The target is acylphosphatase from Pseudomonadota.

Target sequence: MNTSPAVRRLLVSGLVQGVGYRHATTVVAARLAVHGWVRNLADGRVEVAVWGEAEAVARLIAWTRQGPPAGRVDGVLVEEGPAAWSGAATGFVQRPTAAGPEAL

Starting minibinder, 71 residues: MDTLEEVLREIRELVEGGPHMEDAEENFRHLRRTGDLTRLIRYLETMARYSDSGAYRYFVERLERIRRRRR

Backbone model:
């Protein structure tokens, strides 16, 4: 039984902006009771920060590889996120478009 | 009688000031540039799947009808 939260940063590439990806991600994250945020990046990728129970986070990651039907996911880069994310906030929200990914 | 202009105005009104405005406007821009409704329709189908509102499904139906008239 893993009692520590999993904390991950995802970088999603493909046809993933303008297809409802961010909204769909927030709905799925809420169903899985994971926390974090999702945003567009200026380079066309989508960035996800997610933390929570390890199995639930894994399920969100699996969903992000498929994405909504309007899009096409070409890849998902998964990285460890900073532990501090898991102590900061609850809930899962969209954030404004950013020029580049969050510095880890 | 549904016109494309009427449907787009209604979509804009639905999303105005909310988190979906950016995506909607991007799809309107794509439609203006290409004349192709397919991307907008697919976007709205996603929104219909992930929303409790019946408005998105209704927009899809209206746009599908318009697309059939335009080939």
């Amino acid at each position: 039984m893993n009692t520590s939260p999993a904390v991950r940063r995802l970088l999603v590439s493909g046809l993933v902006q303008g297809v409802g990806y961010r909204h769909a991600t927030t709905v799925v994250a809420a169903r899985l009771a994971v926390h974090g945020w999702v945003r567009n990046l200026a380079d066309g990728r989508v960035e996800v920060a997610v933390w929570g129970e390890a199995e639930a986070v894994a399920r969100l990651i699996a969903w992000t590889r498929q994405g909504p039907p309007a899009g096409r996911v070409d890849g998902v880069l998964v990285e460890e996120g900073p532990a501090a994310w898991s102590g900061a906030a609850t809930g899962f929200v969209q954030r404004p478009t950013a020029a580049g990914p969050e510095a880890l | 009688m549904d016109t494309l202009e009427e449907v787009l105005r209604e979509i804009r009104e639905l999303v105005e000031g909310g988190p979906h405005m950016e995506d909607a406007e991007e799809n309107f821009r794509h439609l203006r540039r290409t004349g192709d409704l397919t991307r907008l329709i697919r976007y709205l189908e996603t929104m219909a799947r992930y929303s409790d509102s019946g408005a998105y499904r209704y927009f899809v139906e209206r746009l599908e009808r318009i697309r059939r008239r335009r080939r």

Every structure and outcome here reflects a computational model's view of the interface, not a laboratory measurement.

What does T46V do in the binder's third helix?

Prediction: The variant outperforms the starting design in silico and becomes the parent, the design on which further edits are made. The binder's Thr46 rests against the target's Gly20 and Pro68 and hydrogen bonds to the backbone of Ala70. Valine gives up that bond but lies against all of those target residues and Pro69, while the binder's Arg49 loses its packing with that proline. Swapping a hydroxyl for a methyl hardly changes the size, so the gain probably comes from a better match to this largely nonpolar patch.

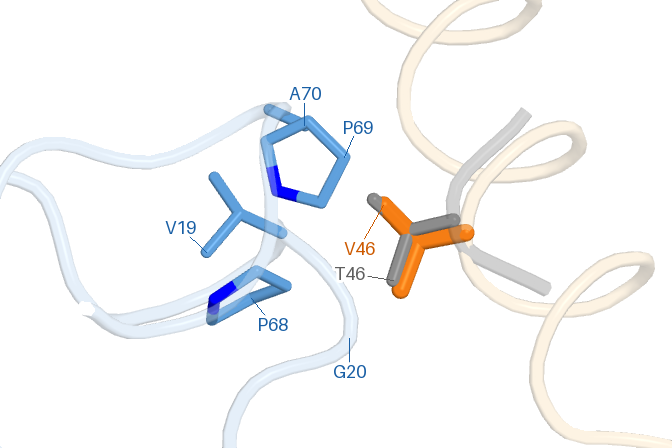
T46V, with the old side chain in gray, the new one in orange and the target's Val19, Gly20, Pro68, Pro69 and Ala70 in blue. Here and below, any dashes link polar atoms that lie close in one sampled model; only those that persist from model to model count as bonds in the text.

How does P19A fare in a binder loop?

Prediction: It underperforms the parent in silico, so the proline stays. Both the old and new side chains sit against the target's Gln94, and the contacts do not explain the drop. Proline restricts the backbone, so it may help hold the loop in a useful shape.

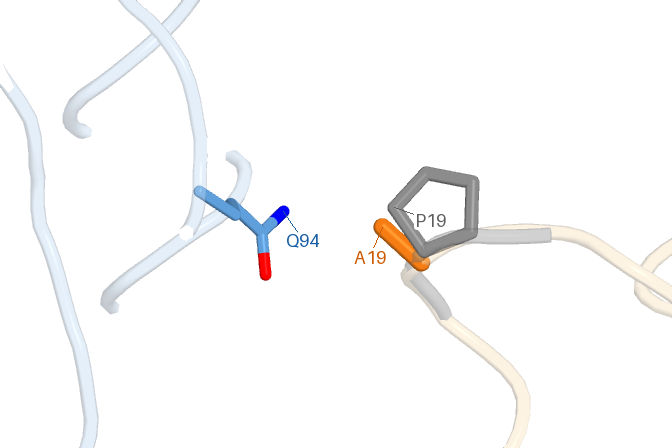
P19A beside the target's Gln94.

What happens when E22D shortens an acidic side chain in the second helix?

Prediction: This variant outperforms the parent in silico, and E22D is carried forward. The binder's Glu22 forms a salt bridge with the target's Arg22 and a hydrogen bond with its Thr97. Aspartate keeps only the salt bridge, while the neighboring binder residue Asp23 gains a hydrogen bond to the backbone of the target's Gly20. A small local adjustment may account for the gain in this parent, though that does not make aspartate inherently preferable.

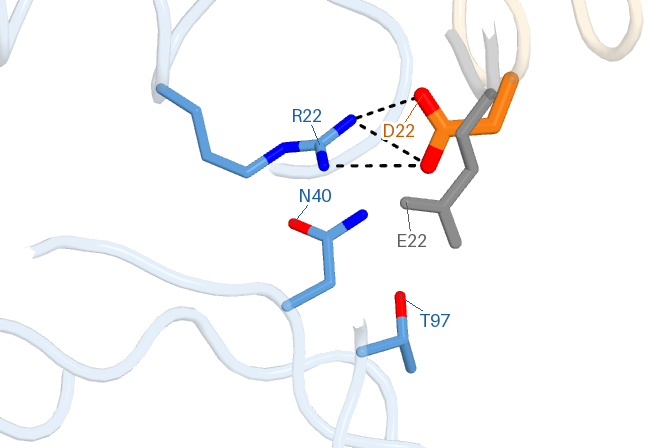
E22D with the target's Arg22, Asn40 and Thr97.

One helical turn along, what does E26M do?

Prediction: In silico it outperforms the parent by a wide margin and takes its place. The binder's Glu26 has no lasting contact with the target, whereas methionine settles against the target's loop residues Gln17 and Gly18. A flexible, nonpolar side chain can cover such a surface without the cost of burying a charge, which plausibly explains the improvement.

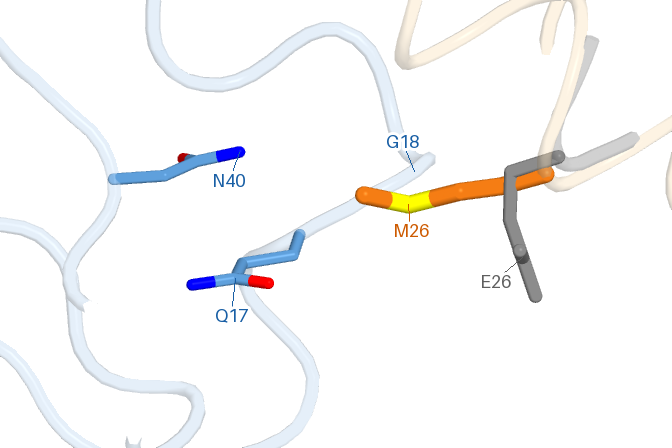
E26M with the target's Gln17, Gly18 and Asn40.

What if V46N puts an amide in the third helix?

Prediction: The variant underperforms badly in silico, and valine is retained. The binder's Val46 fits against the target's Gly20, Pro68 and Ala70. Asparagine still meets the latter two and forms hydrogen bonds to the target's backbone at Val19 and Gly20, while the binder's Arg49 regains its packing with the target's Pro69. These additions may fail to repay the cost of stripping water from an amide in a nonpolar spot.

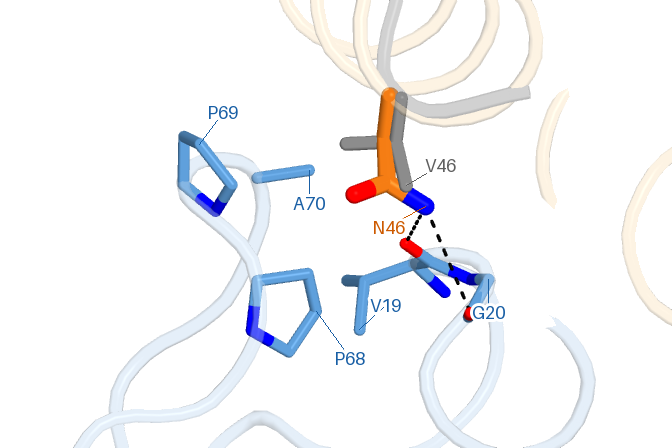
V46N among the target's Val19, Gly20, Pro68, Pro69 and Ala70.

How does a charge reversal, R32E, play out in the second helix?

Prediction: Variant and parent come out about level in silico, so the edit is not kept. Neither arginine nor glutamate at binder position 32 stays in contact with the target, which probably explains why the sign of the charge matters so little.

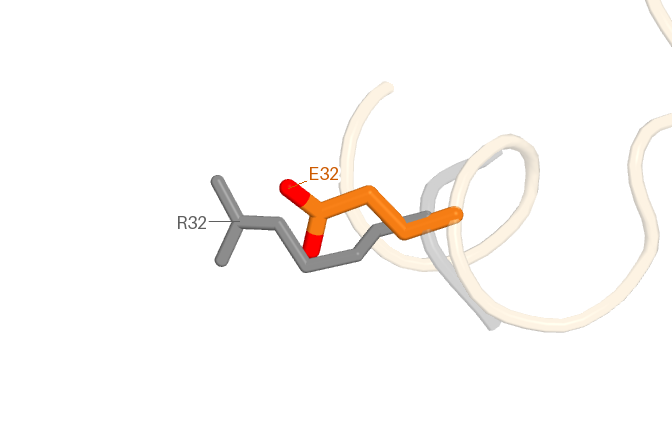
R32E, with no target residue near enough to draw.

What comes of trimming a side chain in the fourth helix with R57A?

Prediction: Performance in silico is essentially unchanged, and the parent stands. The binder's Arg57 has no stable partner on the target, and neither does alanine. The long, charged side chain appears to contribute little to the modelled interface.

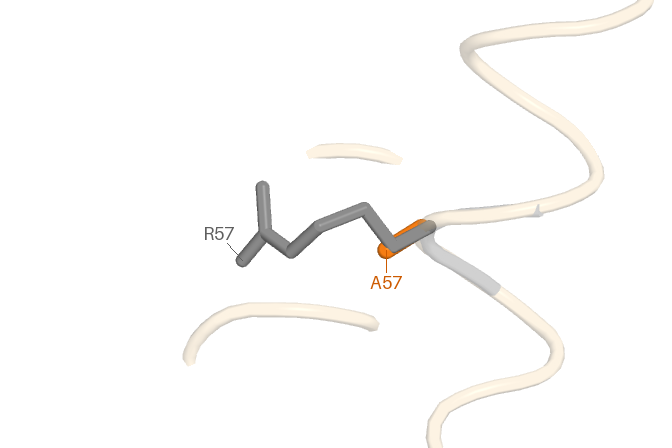
R57A, with no target residue within drawing range.

Next door, what is the effect of Y56F?

Prediction: It roughly matches the parent in silico and is set aside. The edit removes the hydroxyl from the binder's Tyr56 and keeps the aromatic ring. Neither version engages the target consistently, so there is no evident interaction to gain or lose.

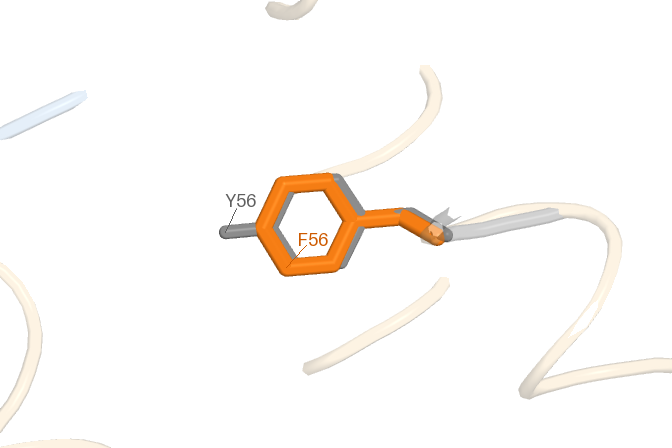
Y56F, with no target residue close enough to show.

What does R39P do in the third helix?

Prediction: The variant performs on a par with the parent in silico, and arginine remains. Binder position 39 makes no persistent target contact before or after. Proline often disrupts helices, so its tolerance here should not be assumed at other helical positions.

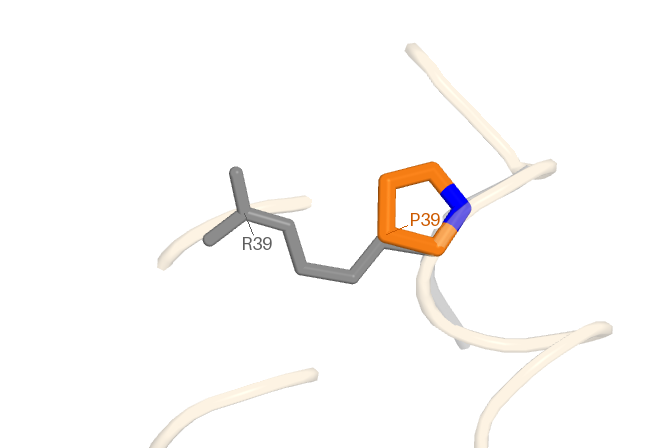
R39P, with the target too distant for any of its residues to be drawn.

How does the design respond when Y50M replaces a ring with a flexible chain?

Prediction: It underperforms the parent by a large margin in silico, so tyrosine stays. The binder's Tyr50, in the third helix, lies against the target's helical residues Ala24 and Val27, and its backbone hydrogen bonds to the target's His23. Methionine preserves all of these, so the identity of the partners does not explain the loss. A broad, rigid ring may simply cover this surface more effectively than a slender chain.

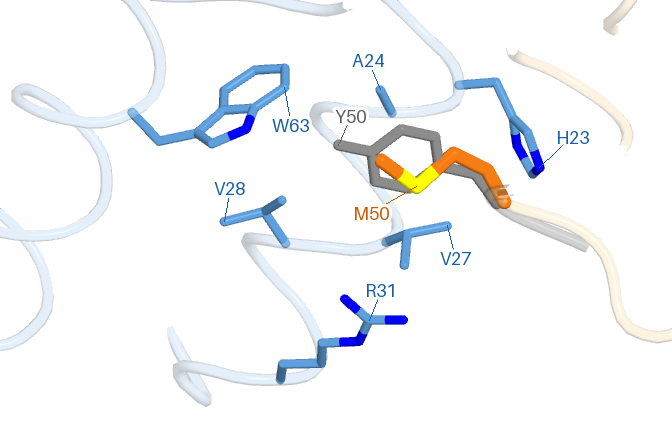
Y50M with the target's His23, Ala24, Val27, Val28, Arg31 and Trp63.

Back in the binder loop, what about P19L?

Prediction: Leucine underperforms proline in silico and is dropped. In the current parent, the binder's Pro19 only grazes the target's Arg22 and Gln94, and leucine holds no contact of its own. Nearby, the binder's His20 gains a hydrogen bond to the target's Gln94, and the binder's Asp22 adds packing and a backbone hydrogen bond with the target's Arg22. A decline despite those gains is consistent with proline helping to shape the loop.

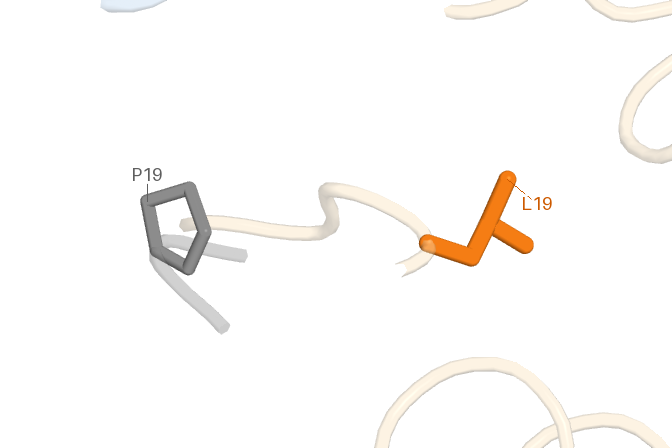
P19L, with the old binder overlaid on the new pose and no target residue near enough to draw.

What happens when V46W brings a large aromatic side chain to the third helix?

Prediction: In silico the variant falls far short of the parent, which is kept. The binder's Val46 nestles against the target's Gly20, Pro68 and Ala70, but with tryptophan the model finds no reliable placement, so no new contacts can be read from it. The ring is probably too bulky for the space.

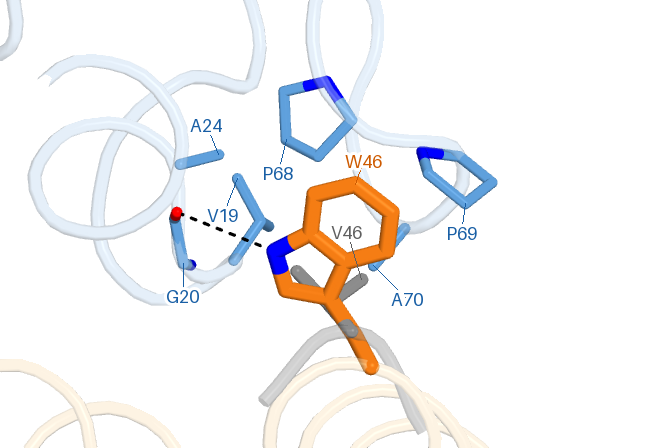
V46W with the target's Val19, Gly20, Ala24, Pro68, Pro69 and Ala70.

How does P19Y, an aromatic edit in the binder loop, compare?

Prediction: This variant underperforms in silico, leaving the parent in place. Where proline just brushes the target's Arg22 and Gln94, tyrosine lies along the target's Gln94, Arg95 and Pro96 and makes a backbone hydrogen bond to its Arg22. Alanine, leucine and tyrosine all lose despite very different contacts, which suggests that proline's backbone constraint matters more here than added contact.

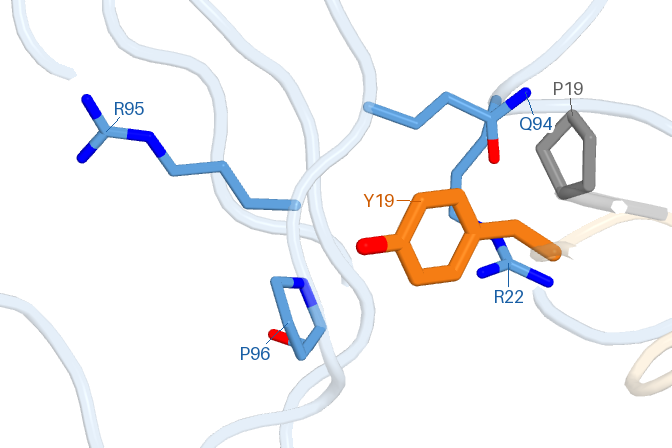
P19Y with the target's Arg22, Gln94, Arg95 and Pro96.

What does the nonpolar swap R49L do in the third helix?

Prediction: It about ties with the parent in silico and is not adopted. The binder's Arg49 makes only glancing contact with the target's Pro69, while leucine sits more fully against it. The pairing is chemically reasonable, but it may be too peripheral to matter.

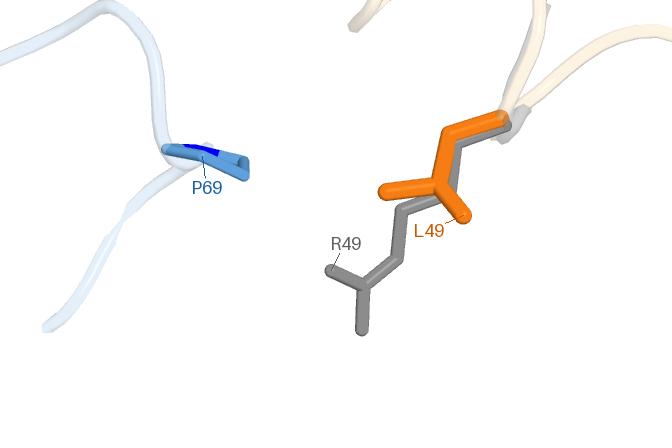
R49L beside the target's Pro69.

What follows when R42Q removes a charge from the same helix?

Prediction: There is little to separate variant and parent in silico, so the parent carries on. Arginine and glutamine at binder position 42 both just skim the target's Ala70, and that light contact does not seem to depend on charge.

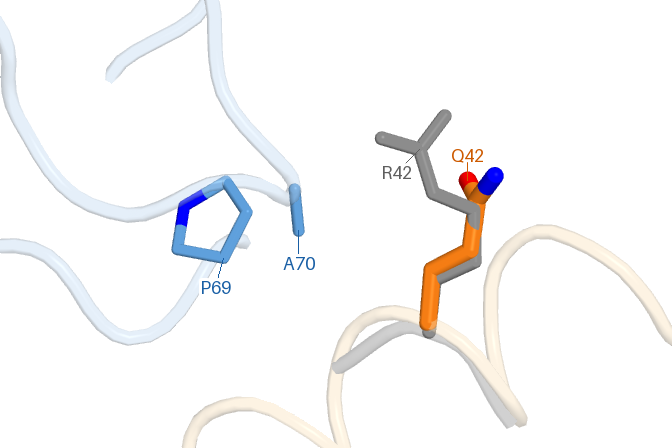
R42Q with the target's Pro69 and Ala70.

What if D22E restores the original glutamate in the second helix?

Prediction: The variant runs about even with the parent in silico, and aspartate is kept. Either acid forms the salt bridge with the target's Arg22, and glutamate recovers the hydrogen bond to the target's Thr97. Aspartate's earlier advantage does not reappear. The binder has since acquired Met26, so the preference may depend on context, but the contacts do not settle it.

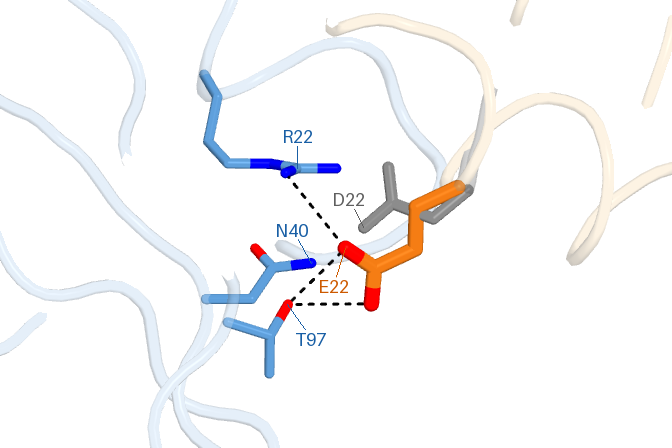
D22E with the target's Arg22, Asn40 and Thr97.

The best design overall carries E22D, E26M and T46V. It far outperforms the starting design in silico, and its interface is predicted with confidence.

Final sequence: MDTLEEVLREIRELVEGGPHMDDAEMNFRHLRRTGDLTRLIRYLEVMARYSDSGAYRYFVERLERIRRRRR

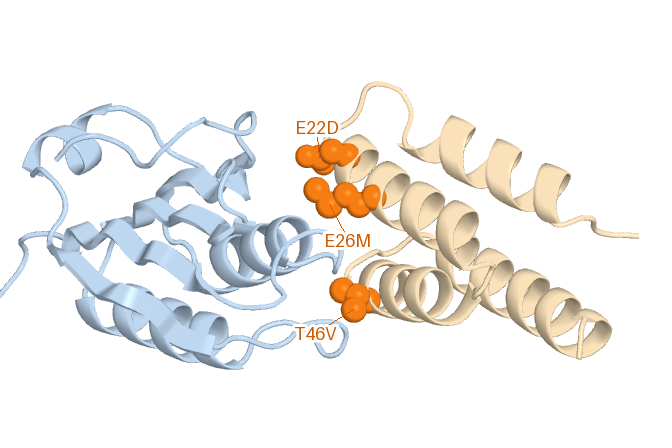
The final complex, with the target in pale blue, the binder in pale orange and the side chains that differ from the start as orange spheres.

So what does this target want from a binder? The predictions favor a second helix that combines acidic side chains with nonpolar cover. The binder's Asp22 and Asp23 pair with the target's Arg22, and glutamate serves about equally well at binder position 22 in the final design. Methionine at binder position 26, lying over the target's Gln17 and Gly18, is strongly favored over glutamate. The backbone of that target loop also offers hydrogen bonds: Gly18 to the binder's Asp23 and Asn27, and Gly20 to the binder's Asp23.

On the third helix, the predictions favor a small nonpolar side chain such as valine at position 46, facing the target's Gly20, Pro68 and Ala70, and a tyrosine ring at position 50, over the target's Ala24 and Val27. The binder's Tyr43 covers the target's Val19 and Gly20, while the binder's His20 and Met47 meet the target's His23. Those binder residues, like Asp23 and Asn27, are never edited, so their roles rest on the modelled structure alone.

The changes to avoid in the binder are an amide or a bulky ring at position 46, methionine in place of Tyr50, and replacing Pro19 in the loop. The edits tried at positions 32, 39, 42, 49, 56 and 57 make little difference. Extra contacts alone do not assure better predicted binding, which seems to depend on each side chain's size, shape and polarity suiting the surface it covers.